# Covering a strand-and-loop patch on LptE

## The surface and the starting design

The surface that concerns us is a patch of neighbouring β-strands running into a short loop. The strands carry acidic side chains, an arginine and some threonines, with a greasy stretch close by. The loop is small and flexible-looking, rich in exposed backbone. A binder sitting here has to satisfy charge at one end, cover grease in the middle and find something to hold on the loop.

The target is the LPS-assembly lipoprotein LptE from Taylorella, and the sequence shown may be one domain of it. LptE works with LptD to place lipopolysaccharide in the bacterial outer membrane. Every structure and every binding effect described here was computed, not measured; the effects are plausible, but they remain predictions.

Target sequence: MRSEMHLPFNMMYTNLDSNSRFGVMLMRMLKTRSPNLKFVDNPKDAEIILKTSELRRERTPISLDALGKVEEYELYLELEFSLYDASNNILLPQSIISSTRIMPYDILQSSASDQESDFLYEDMEREIASKLFGRITASDISNNFLKKN

Starting binder, a minibinder of 73 residues: DIEFYEELYETLARRLPNSKNPHIKRILNFIKQIFELLKAAKAAGDEEMIERLMKMLIHAFKRLIKSIRREAR

Predicted complex (target, then binder):
């Protein structure tokens, strides 16, 4: 359980799409953690800048049976991100957060696979959002921010 | 061109022995499995299987190299 503490910044700029499922999820986590946090439209108005990539999806085979047929696929979801203060000091250098799930091949061939695949990707987005949230709200980040500001 | 990919695998596997990234480990294991199946397919003279396995192998190496590059960033 994450400890309650006040974040040392109240004004954040981010390039996250506030209308995307991922963006809504992360911004909600941040607002819940720090109700006074405001997302500004101009990086010049921000105390802290969160930059992210688009989420990148990949689906690849990861196991074969003895006849060389695919048994399992790996679903892979990835986000690149970085965190800066208003003076361009690096708080978190460009890094990658990822999530994976293993999906049997026969599920991929079924008519229900679209629903199962979307459920897995939504769960993976939540995992990535949680990891990103944990990284940017960690005490070492707050301490580093206060030291430099 | 199996020998080229075997040397590439050995080189990459040697440089990544302590990778804690489960994604990279899964790709390495998958490539190893493909080599084992290629050995069996060559012994059986199964040219259709060899062709299919080589396509999978090439794609798996592309994914491995991409993943290694992204981890290094």
């Amino acid at each position: 359980m994450r400890s309650e503490m006040h974040l040392p910044f109240n004004m954040m700029y981010t390039n996250l799409d506030s209308n995307s499922r991922f963006g809504v999820m992360l911004m909600r986590m941040l607002k819940t953690r720090s109700p006074n946090l405001k997302f500004v439209d101009n990086p010049k108005d921000a105390e802290i800048i969160l930059k992210t990539s688009e989420l990148r999806r990949e689906r690849t085979p990861i196991s074969l049976d003895a006849l060389g047929k695919v048994e399992e696929y790996e679903l892979y979801l990835e986000l690149e991100f970085s965190l800066y203060d208003a003076s361009n000091n690096i708080l978190l250098p460009q890094s990658i957060i990822s999530s994976t799930r293993i999906m049997p091949y026969d599920i991929l061939q079924s008519s229900a696979s679209d629903q199962e695949s979307d459920f897995l990707y939504e769960d993976m987005e939540r995992e990535i959002a949680s990891k990103l949230f944990g990284r940017i709200t960690a005490s070492d980040i707050s301490n580093n921010f206060l030291k430099k500001n | 061109d199996i020998e080229f990919y075997e040397e590439l695998y050995e080189t990459l596997a040697r440089r990544l022995p302590n990778s804690k990234n489960p994604h990279i480990k899964r790709i390495l294991n998958f490539i190893k499995q493909i080599f084992e199946l290629l050995k069996a397919a060559k012994a059986a003279g199964d040219e259709e299987m060899i062709e299919r396995l080589m396509k999978m192998l090439i794609h798996a190496f592309k994914r491995l190299i991409k993943s290694i590059r992204r981890e290094a960033r």

The starting binder met the target with its second and third helices. On helix 2, the binder's H23 and R26 reached the target's E74, F30 covered P61, I62, S63 and L64, Q33 hydrogen-bonded to the backbone of L64, and L37 lay against L64 and A66. On helix 3, M49 and R52 met the loop around L67 and G68, M56 touched L64, and R63, K66 and R70 ran along the charged strands, near R56, E58, E78 and E80.

In each round, one or two substitutions were made in the best design so far, which I will call the reference. A variant replaced the reference only if it was predicted to bind more tightly.

## The loop face of helix 3

The first round made the substitution M49→F. In the reference, the binder's M49 lay against the target's L67 and G68, a flexible side chain on a small piece of loop. Phenylalanine is also hydrophobic, but rigid and aromatic.

The variant was predicted to bind about as well as the reference, which stayed as it was. F49 touched the same two residues, L67 and G68. The likely reason is that this contact asks for a hydrophobic side chain without being particular about its shape.

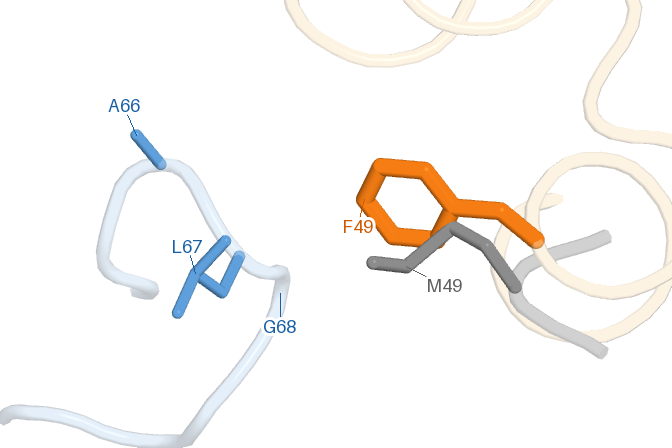
M49→F on the binder, with the old side chain in gray, the new one in orange and the target's A66, L67 and G68 in blue. Dashes in these pictures mark polar contacts in a single prediction; the discussion ignores those that don't recur across predictions.

The second round moved along the helix to M56→H. The binder's M56 had rested on the target's L64 and made no polar contact. Histidine is smaller in reach, but it is polar and can hydrogen-bond.

This substitution was expected to enhance affinity, and the variant became the new reference. H56 kept the contact with L64 and added a hydrogen bond to the backbone of G68. Nearby, the binder's R26 now touched I62 and R52 touched G68, while H23 lost its contact with Y76 and R26 its hydrogen bond to T100. The gain probably came from the side chain serving both neighbours, the greasy one and the polar backbone.

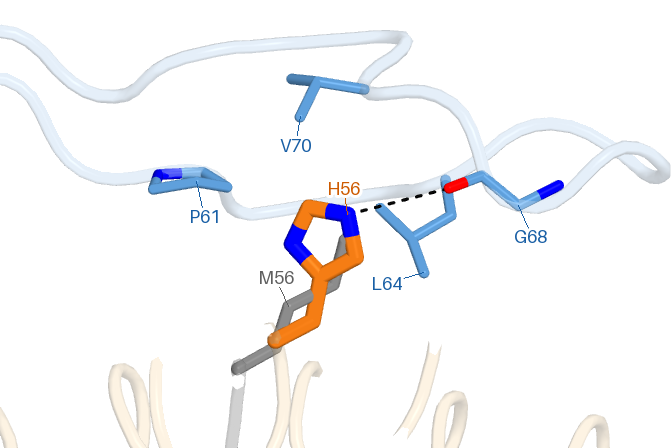
M56→H on the binder, shown with the target's P61, L64, G68 and V70.

## The charged strands

From the loop we went to the strand side of helix 2, with I27→K. The binder's I27 had no steady contact with the target, although T60 and E74 were in the neighbourhood. The substitution exchanged a greasy side chain for a long, positively charged one.

The variant was predicted to bind more tightly, and K27 was carried forward. The lysine now lay against T60. The binder's H23 regained Y76 and gained both packing and a hydrogen bond at T100, while R63 lost its salt bridge with E58. A plausible reading is that a long, charged side chain suits this polar, partly acidic edge better than an isoleucine with nothing to cover.

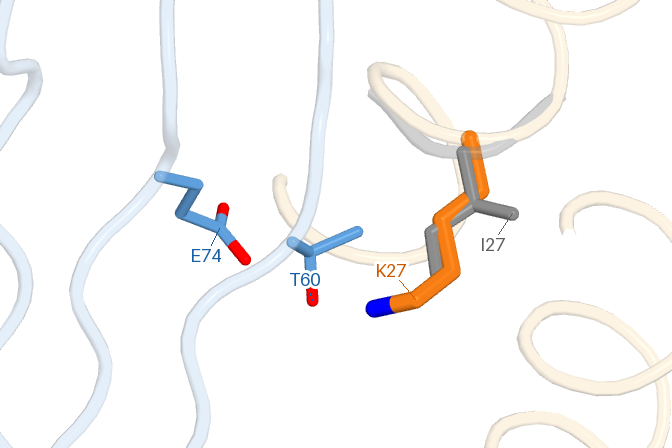
I27→K on the binder, beside the target's T60 and E74.

The next round changed two neighbours on helix 3 together, R63→K and K66→E. In the new reference, the binder's R63 rested on T60 and P61, and K66 sat close to the target's R56, positive beside positive. The pair kept the charge at 63 and reversed it at 66.

No change was predicted, and the reference stood. K63 made a salt bridge with E58 and still touched T60, but E66 now lay close to that same E58, negative beside negative. H23 also lost its contacts with T100. One unfavourable pairing seems to have been traded for another, which may be why the sum came out level; the two substitutions were not tested apart.

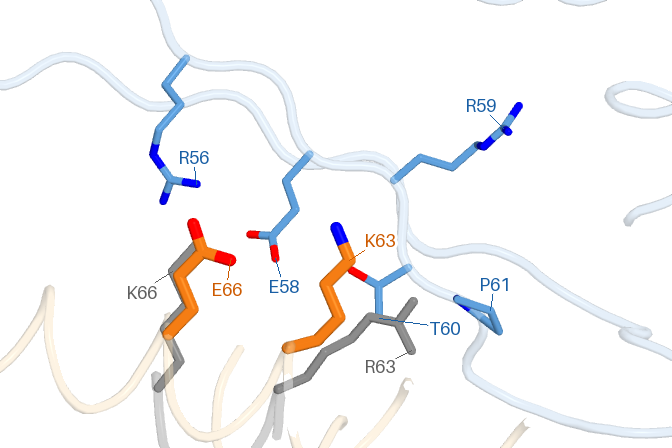
R63→K and K66→E on the binder, with the target's R56, E58, R59, T60 and P61.

## Arginines over loop and strand

Another pair followed: R52→L with R63→I. The binder's R52 hydrogen-bonded to the backbone of L67 and packed on G68, but it also sat close to the target's K69, a like charge. R63 was still resting on T60 and P61. Both substitutions removed a positive charge and left a greasy side chain.

Again the prediction was a draw, and the reference was kept. L52 still covered G68, I63 still touched T60, and the binder's K27 picked up a salt bridge with E74. Losing the hydrogen bond at L67 may have been offset by removing the positive charge near K69, though a paired test cannot show that.

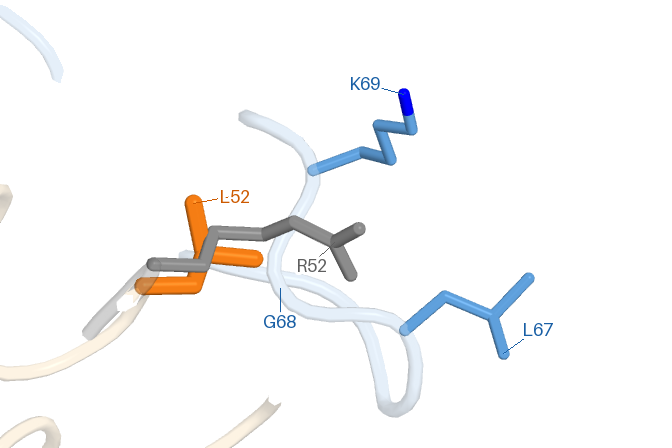
R52→L on the binder, next to the target's L67, G68 and K69.

R63→I then appeared again, this time alongside R26→D. The binder's R26 packed on the target's I62 and I102 and formed a salt bridge with E74. The substitution put a short acidic side chain where a long basic one had been.

This variant was predicted to bind far more weakly, and it was dropped. The model gave no reliable placement on the target, so there are no new contacts to interpret. Since R63→I had been part of a level result in the round before, suspicion falls on R26→D, where a negative charge would face the negative E74.

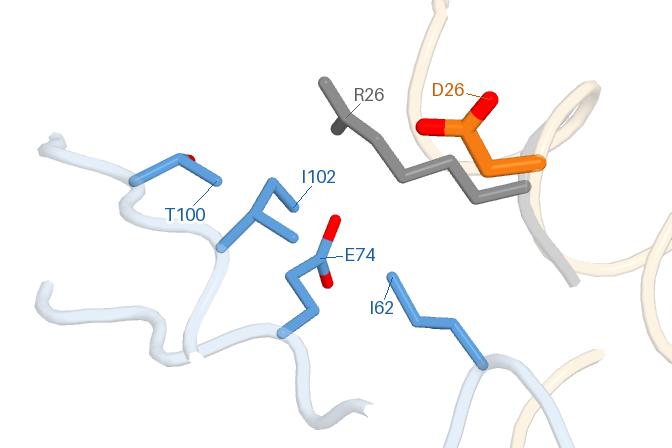
R26→D on the binder, laid onto the earlier design's pose, with the target's I62, E74, T100 and I102.

Back at the loop, the next substitution was R52→Y. The reference residue was the same arginine, bonded to the backbone of L67, packed on G68 and close to K69. Tyrosine gives up the charge but keeps a polar group on an aromatic ring.

It was expected to reduce affinity, so R52 remained. Yet Y52 hydrogen-bonded to the backbone of G68 and packed on it. Elsewhere, H23 lost its contacts with T100 and M49 its contact with L67. The contacts do not settle the matter: leucine had also lost the bond to L67, in a variant that came out level.

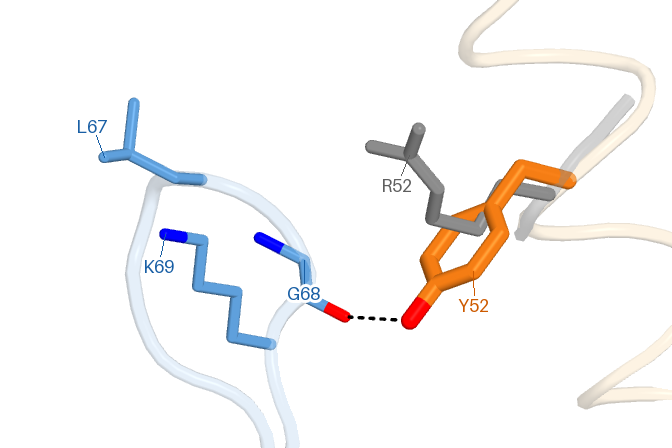
R52→Y on the binder, with the target's L67, G68 and K69.

## The greasy stretch and its neighbours

M49 came up again, now as M49→L. The binder's methionine was touching the target's L67 in this reference. Leucine is a similar size, still hydrophobic, and branched.

The predicted binding did not move, and the reference was unchanged. L49 touched L67 just as M49 had, in keeping with the earlier impression that this spot accepts more than one hydrophobic shape.

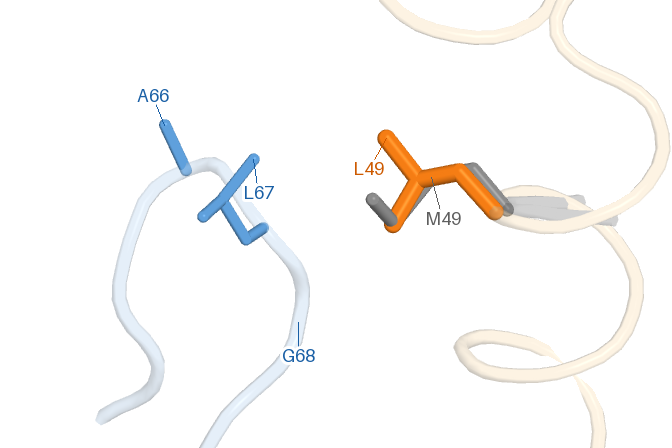
M49→L on the binder, with the target's A66, L67 and G68.

On helix 2, the substitution was Q33→F. The binder's Q33 held a hydrogen bond to the backbone of L64. With grease all around, it is fair to ask whether an aromatic ring would do better.

The variant was predicted to bind more weakly, and Q33 stayed. F33 made only marginal contact with L64, and the hydrogen bond was gone. M49 gained a contact with G68, but H23 lost T100. Most likely the ring could not make up for the missing polar contact.

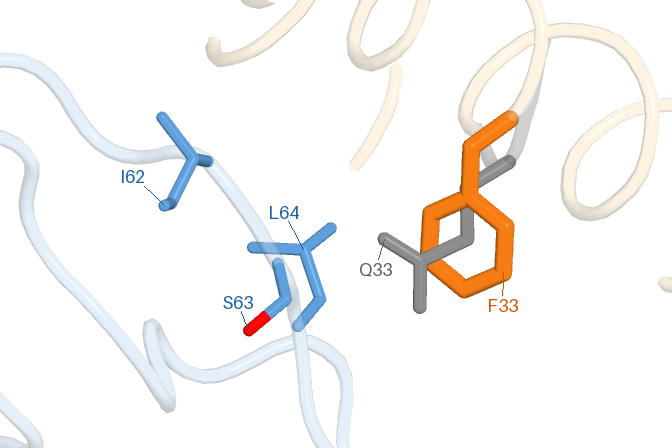
Q33→F on the binder, with the target's I62, S63 and L64.

R26→A asked a cleaner question than the earlier pair had. The binder's R26 was packing on I62 and I102 and pairing with E74. Alanine removes nearly all of that without introducing an opposing charge.

The substitution was expected to reduce affinity, though less drastically than the pair containing aspartate, and the reference was kept. A26 scarcely reached E74. H23 formed a hydrogen bond to E58 but let go of T100. The loss fits a role for both the arginine's length and its charge.

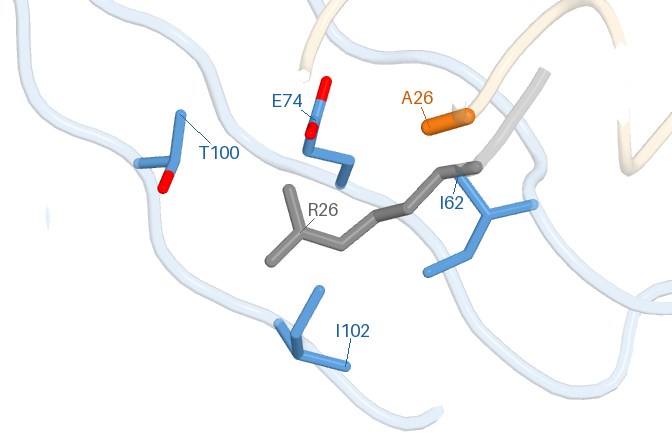
R26→A on the binder, beside the target's I62, E74, T100 and I102.

Then came F30→Q. The binder's F30 covered P61, I62, S63 and L64, the broadest contact of any single side chain in this interface. Glutamine is polar and has no ring.

The variant was predicted to bind far more weakly, and F30 stayed in place. Once more the model found no dependable placement, so no new contacts can be read. The simplest inference is that this greasy stretch needs a large hydrophobic side chain over it.

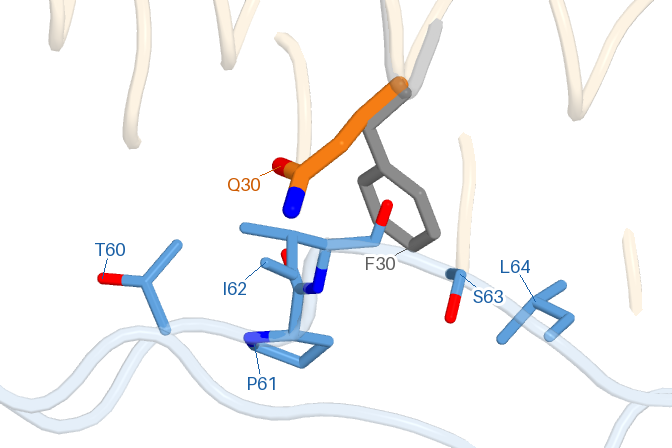
F30→Q on the binder, laid onto the earlier design's pose, with the target's T60, P61, I62, S63 and L64.

Two substitutions were combined next, L37→V and H56→F. The binder's L37 rested on L64. H56, carried forward earlier, touched L64 and hydrogen-bonded to the backbone of G68. One change shortened a greasy side chain; the other replaced a polar ring with a nonpolar one.

Together they were expected to reduce affinity, and neither was kept. V37 made only slight contact around L64, D65, A66 and G68, while F56 shifted its packing to V70. R52 lost G68 and H23 lost T100, though H23 gained a bond to E58. The missing hydrogen bond at G68 is a reasonable suspect, but the shorter side chain at 37 may share the blame.

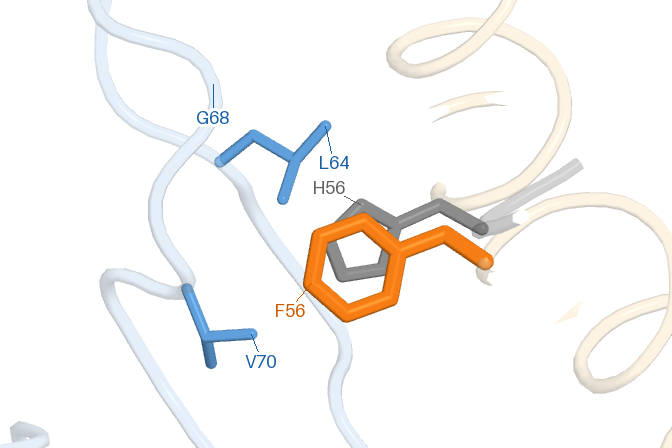
H56→F on the binder, with the target's L64, G68 and V70.

L53→Y tested a residue at the margin. The binder's L53 only grazed L64. Tyrosine is larger, so it could reach further.

It did reach further, yet the variant was predicted to bind more weakly, and L53 was retained. Y53 packed properly on L64 with no other contact recorded as lost. The contacts do not explain this result, which is a useful warning that more contact is not always better.

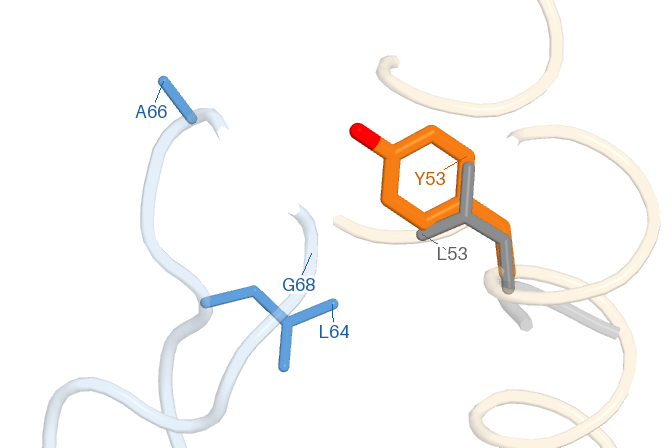
L53→Y on the binder, with the target's L64, A66 and G68.

A further pair joined the two ends of the interface: Q33→R and R70→Y. The binder's Q33 bonded to the backbone of L64. R70 made salt bridges with E78 and E80, while also packing on R56 despite the like charge.

The pair was predicted to bind more weakly than the reference, which was kept. R33 found no steady contact, and Y70 kept only the packing on R56. H23 exchanged T100 for a bond to E58. Polar contacts were lost at both positions, so the cost cannot be assigned to either one.

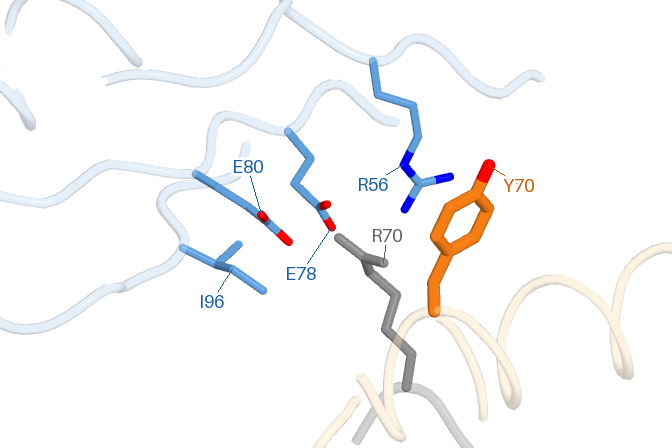
R70→Y on the binder, with the target's R56, E78, E80 and I96.

## The acidic corner at E58 and E74

Attention now turned to a residue that had shifted its contacts in many rounds. H23→R was made together with M49→L. The binder's H23 hydrogen-bonded to E74 and T100 and packed on E74, Y76 and T100; M49 touched L67. Arginine is longer than histidine and reliably positive.

The pair was predicted to bind more tightly, and both substitutions entered the reference. R23 made salt bridges with both E58 and E74, still packing on E74 and Y76, though it gave up T100. L49 touched L67 as before. Because M49→L alone had come out level on this same reference, the gain probably belongs mostly to the arginine and its pairing with two acids.

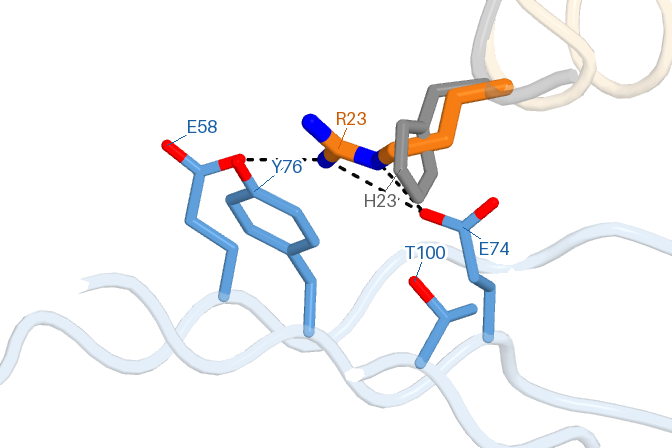
H23→R on the binder, with the target's E58, E74, Y76 and T100.

The same position was then tested with R23→F. The reference residue was the new arginine, paired with E58 and E74 and packed on E74 and Y76. Phenylalanine could still pack, but it could not answer the charge.

Affinity was expected to fall, and R23 was kept. F23 packed on E74, Y76 and T100, R26 now packed on E74, and K66 formed a salt bridge with E58. Packing was preserved while R23's two salt bridges disappeared, so charge seems to matter here.

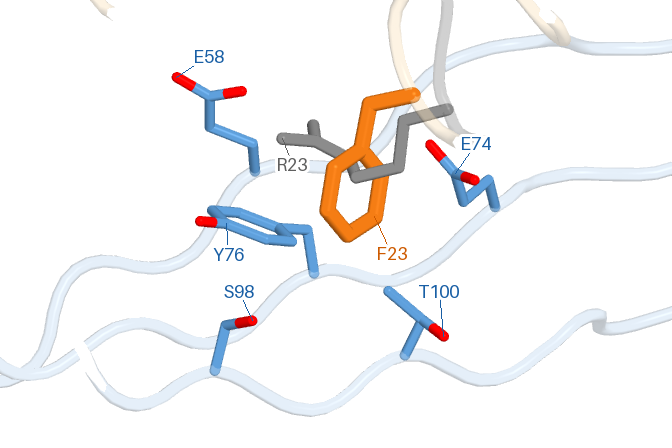
R23→F on the binder, with the target's E58, E74, Y76, S98 and T100.

## Helix 2 beside the loop

L37→M returned to the residue resting on L64. Methionine is hydrophobic like leucine, but longer and more flexible.

The variant was predicted to bind about equally well, so L37 stayed. M37 touched both L64 and A66, Q33 added packing on L64, and R52 added packing on K69. These extra contacts brought no predicted benefit, and the contacts themselves do not say why.

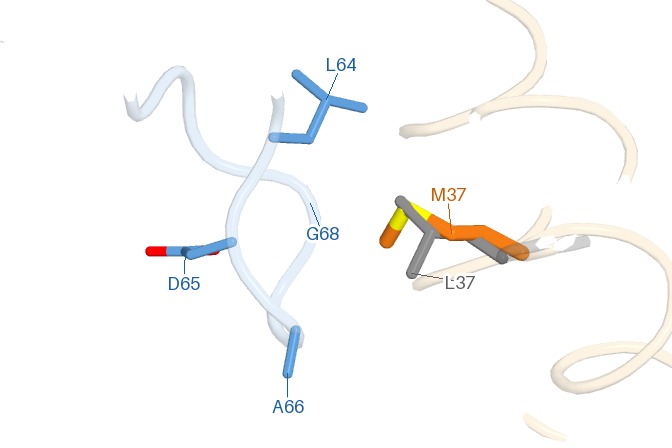
L37→M on the binder, with the target's L64, D65, A66 and G68.

The best design overall was therefore the reference that entered with H23→R and M49→L, which also carried M56→H and I27→K. It was predicted to bind far more tightly than the starting binder, and its modelled interface was confident. K27, however, had no listed contact in that final interface, so its role is less clear than its round suggested.

Final binder: DIEFYEELYETLARRLPNSKNPRIKRKLNFIKQIFELLKAAKAAGDEELIERLMKHLIHAFKRLIKSIRREAR

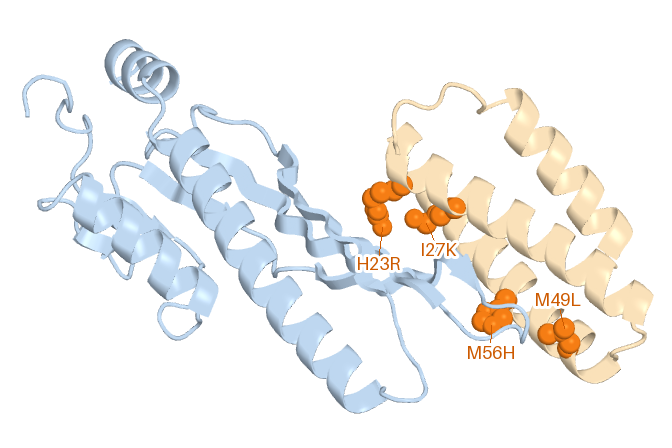
The whole final complex, with the target in pale blue, the binder in pale orange and the side chains that differ from the start as orange spheres.

## What this target wants from a binder

The predictions favored three kinds of side chain in three places. Over the acidic strand residues E58 and E74, they favored long, positive side chains: arginine at binder positions 23 and 26. Phenylalanine at 23 and alanine at 26 were both predicted to cost affinity, and an acid at 26 is best avoided, although it was tried only within a pair. Lysine at 27 was favored over isoleucine.

Over P61 to L64, the predictions favored a large hydrophobic side chain, phenylalanine at 30, and strongly disfavored a polar one. Position 37 accepted leucine or methionine; valine was tried only in a losing pair.

Near the loop, they favored side chains that can hydrogen-bond to exposed backbone: glutamine at 33, reaching L64, and histidine at 56, reaching G68. Position 49 needed only something hydrophobic, since methionine, phenylalanine and leucine came out alike. Position 52 is less settled: tyrosine was disfavored, while leucine came out level in a pair.

Arginine at 70, facing E78 and E80, looks worth keeping, but its replacement was never tested alone. Positions 63 and 66 tolerated changes in level pairs, which is weak evidence that they are free. Finally, bulk for its own sake is to be avoided: tyrosine at 53 gained contact with L64 and was still predicted to bind more weakly.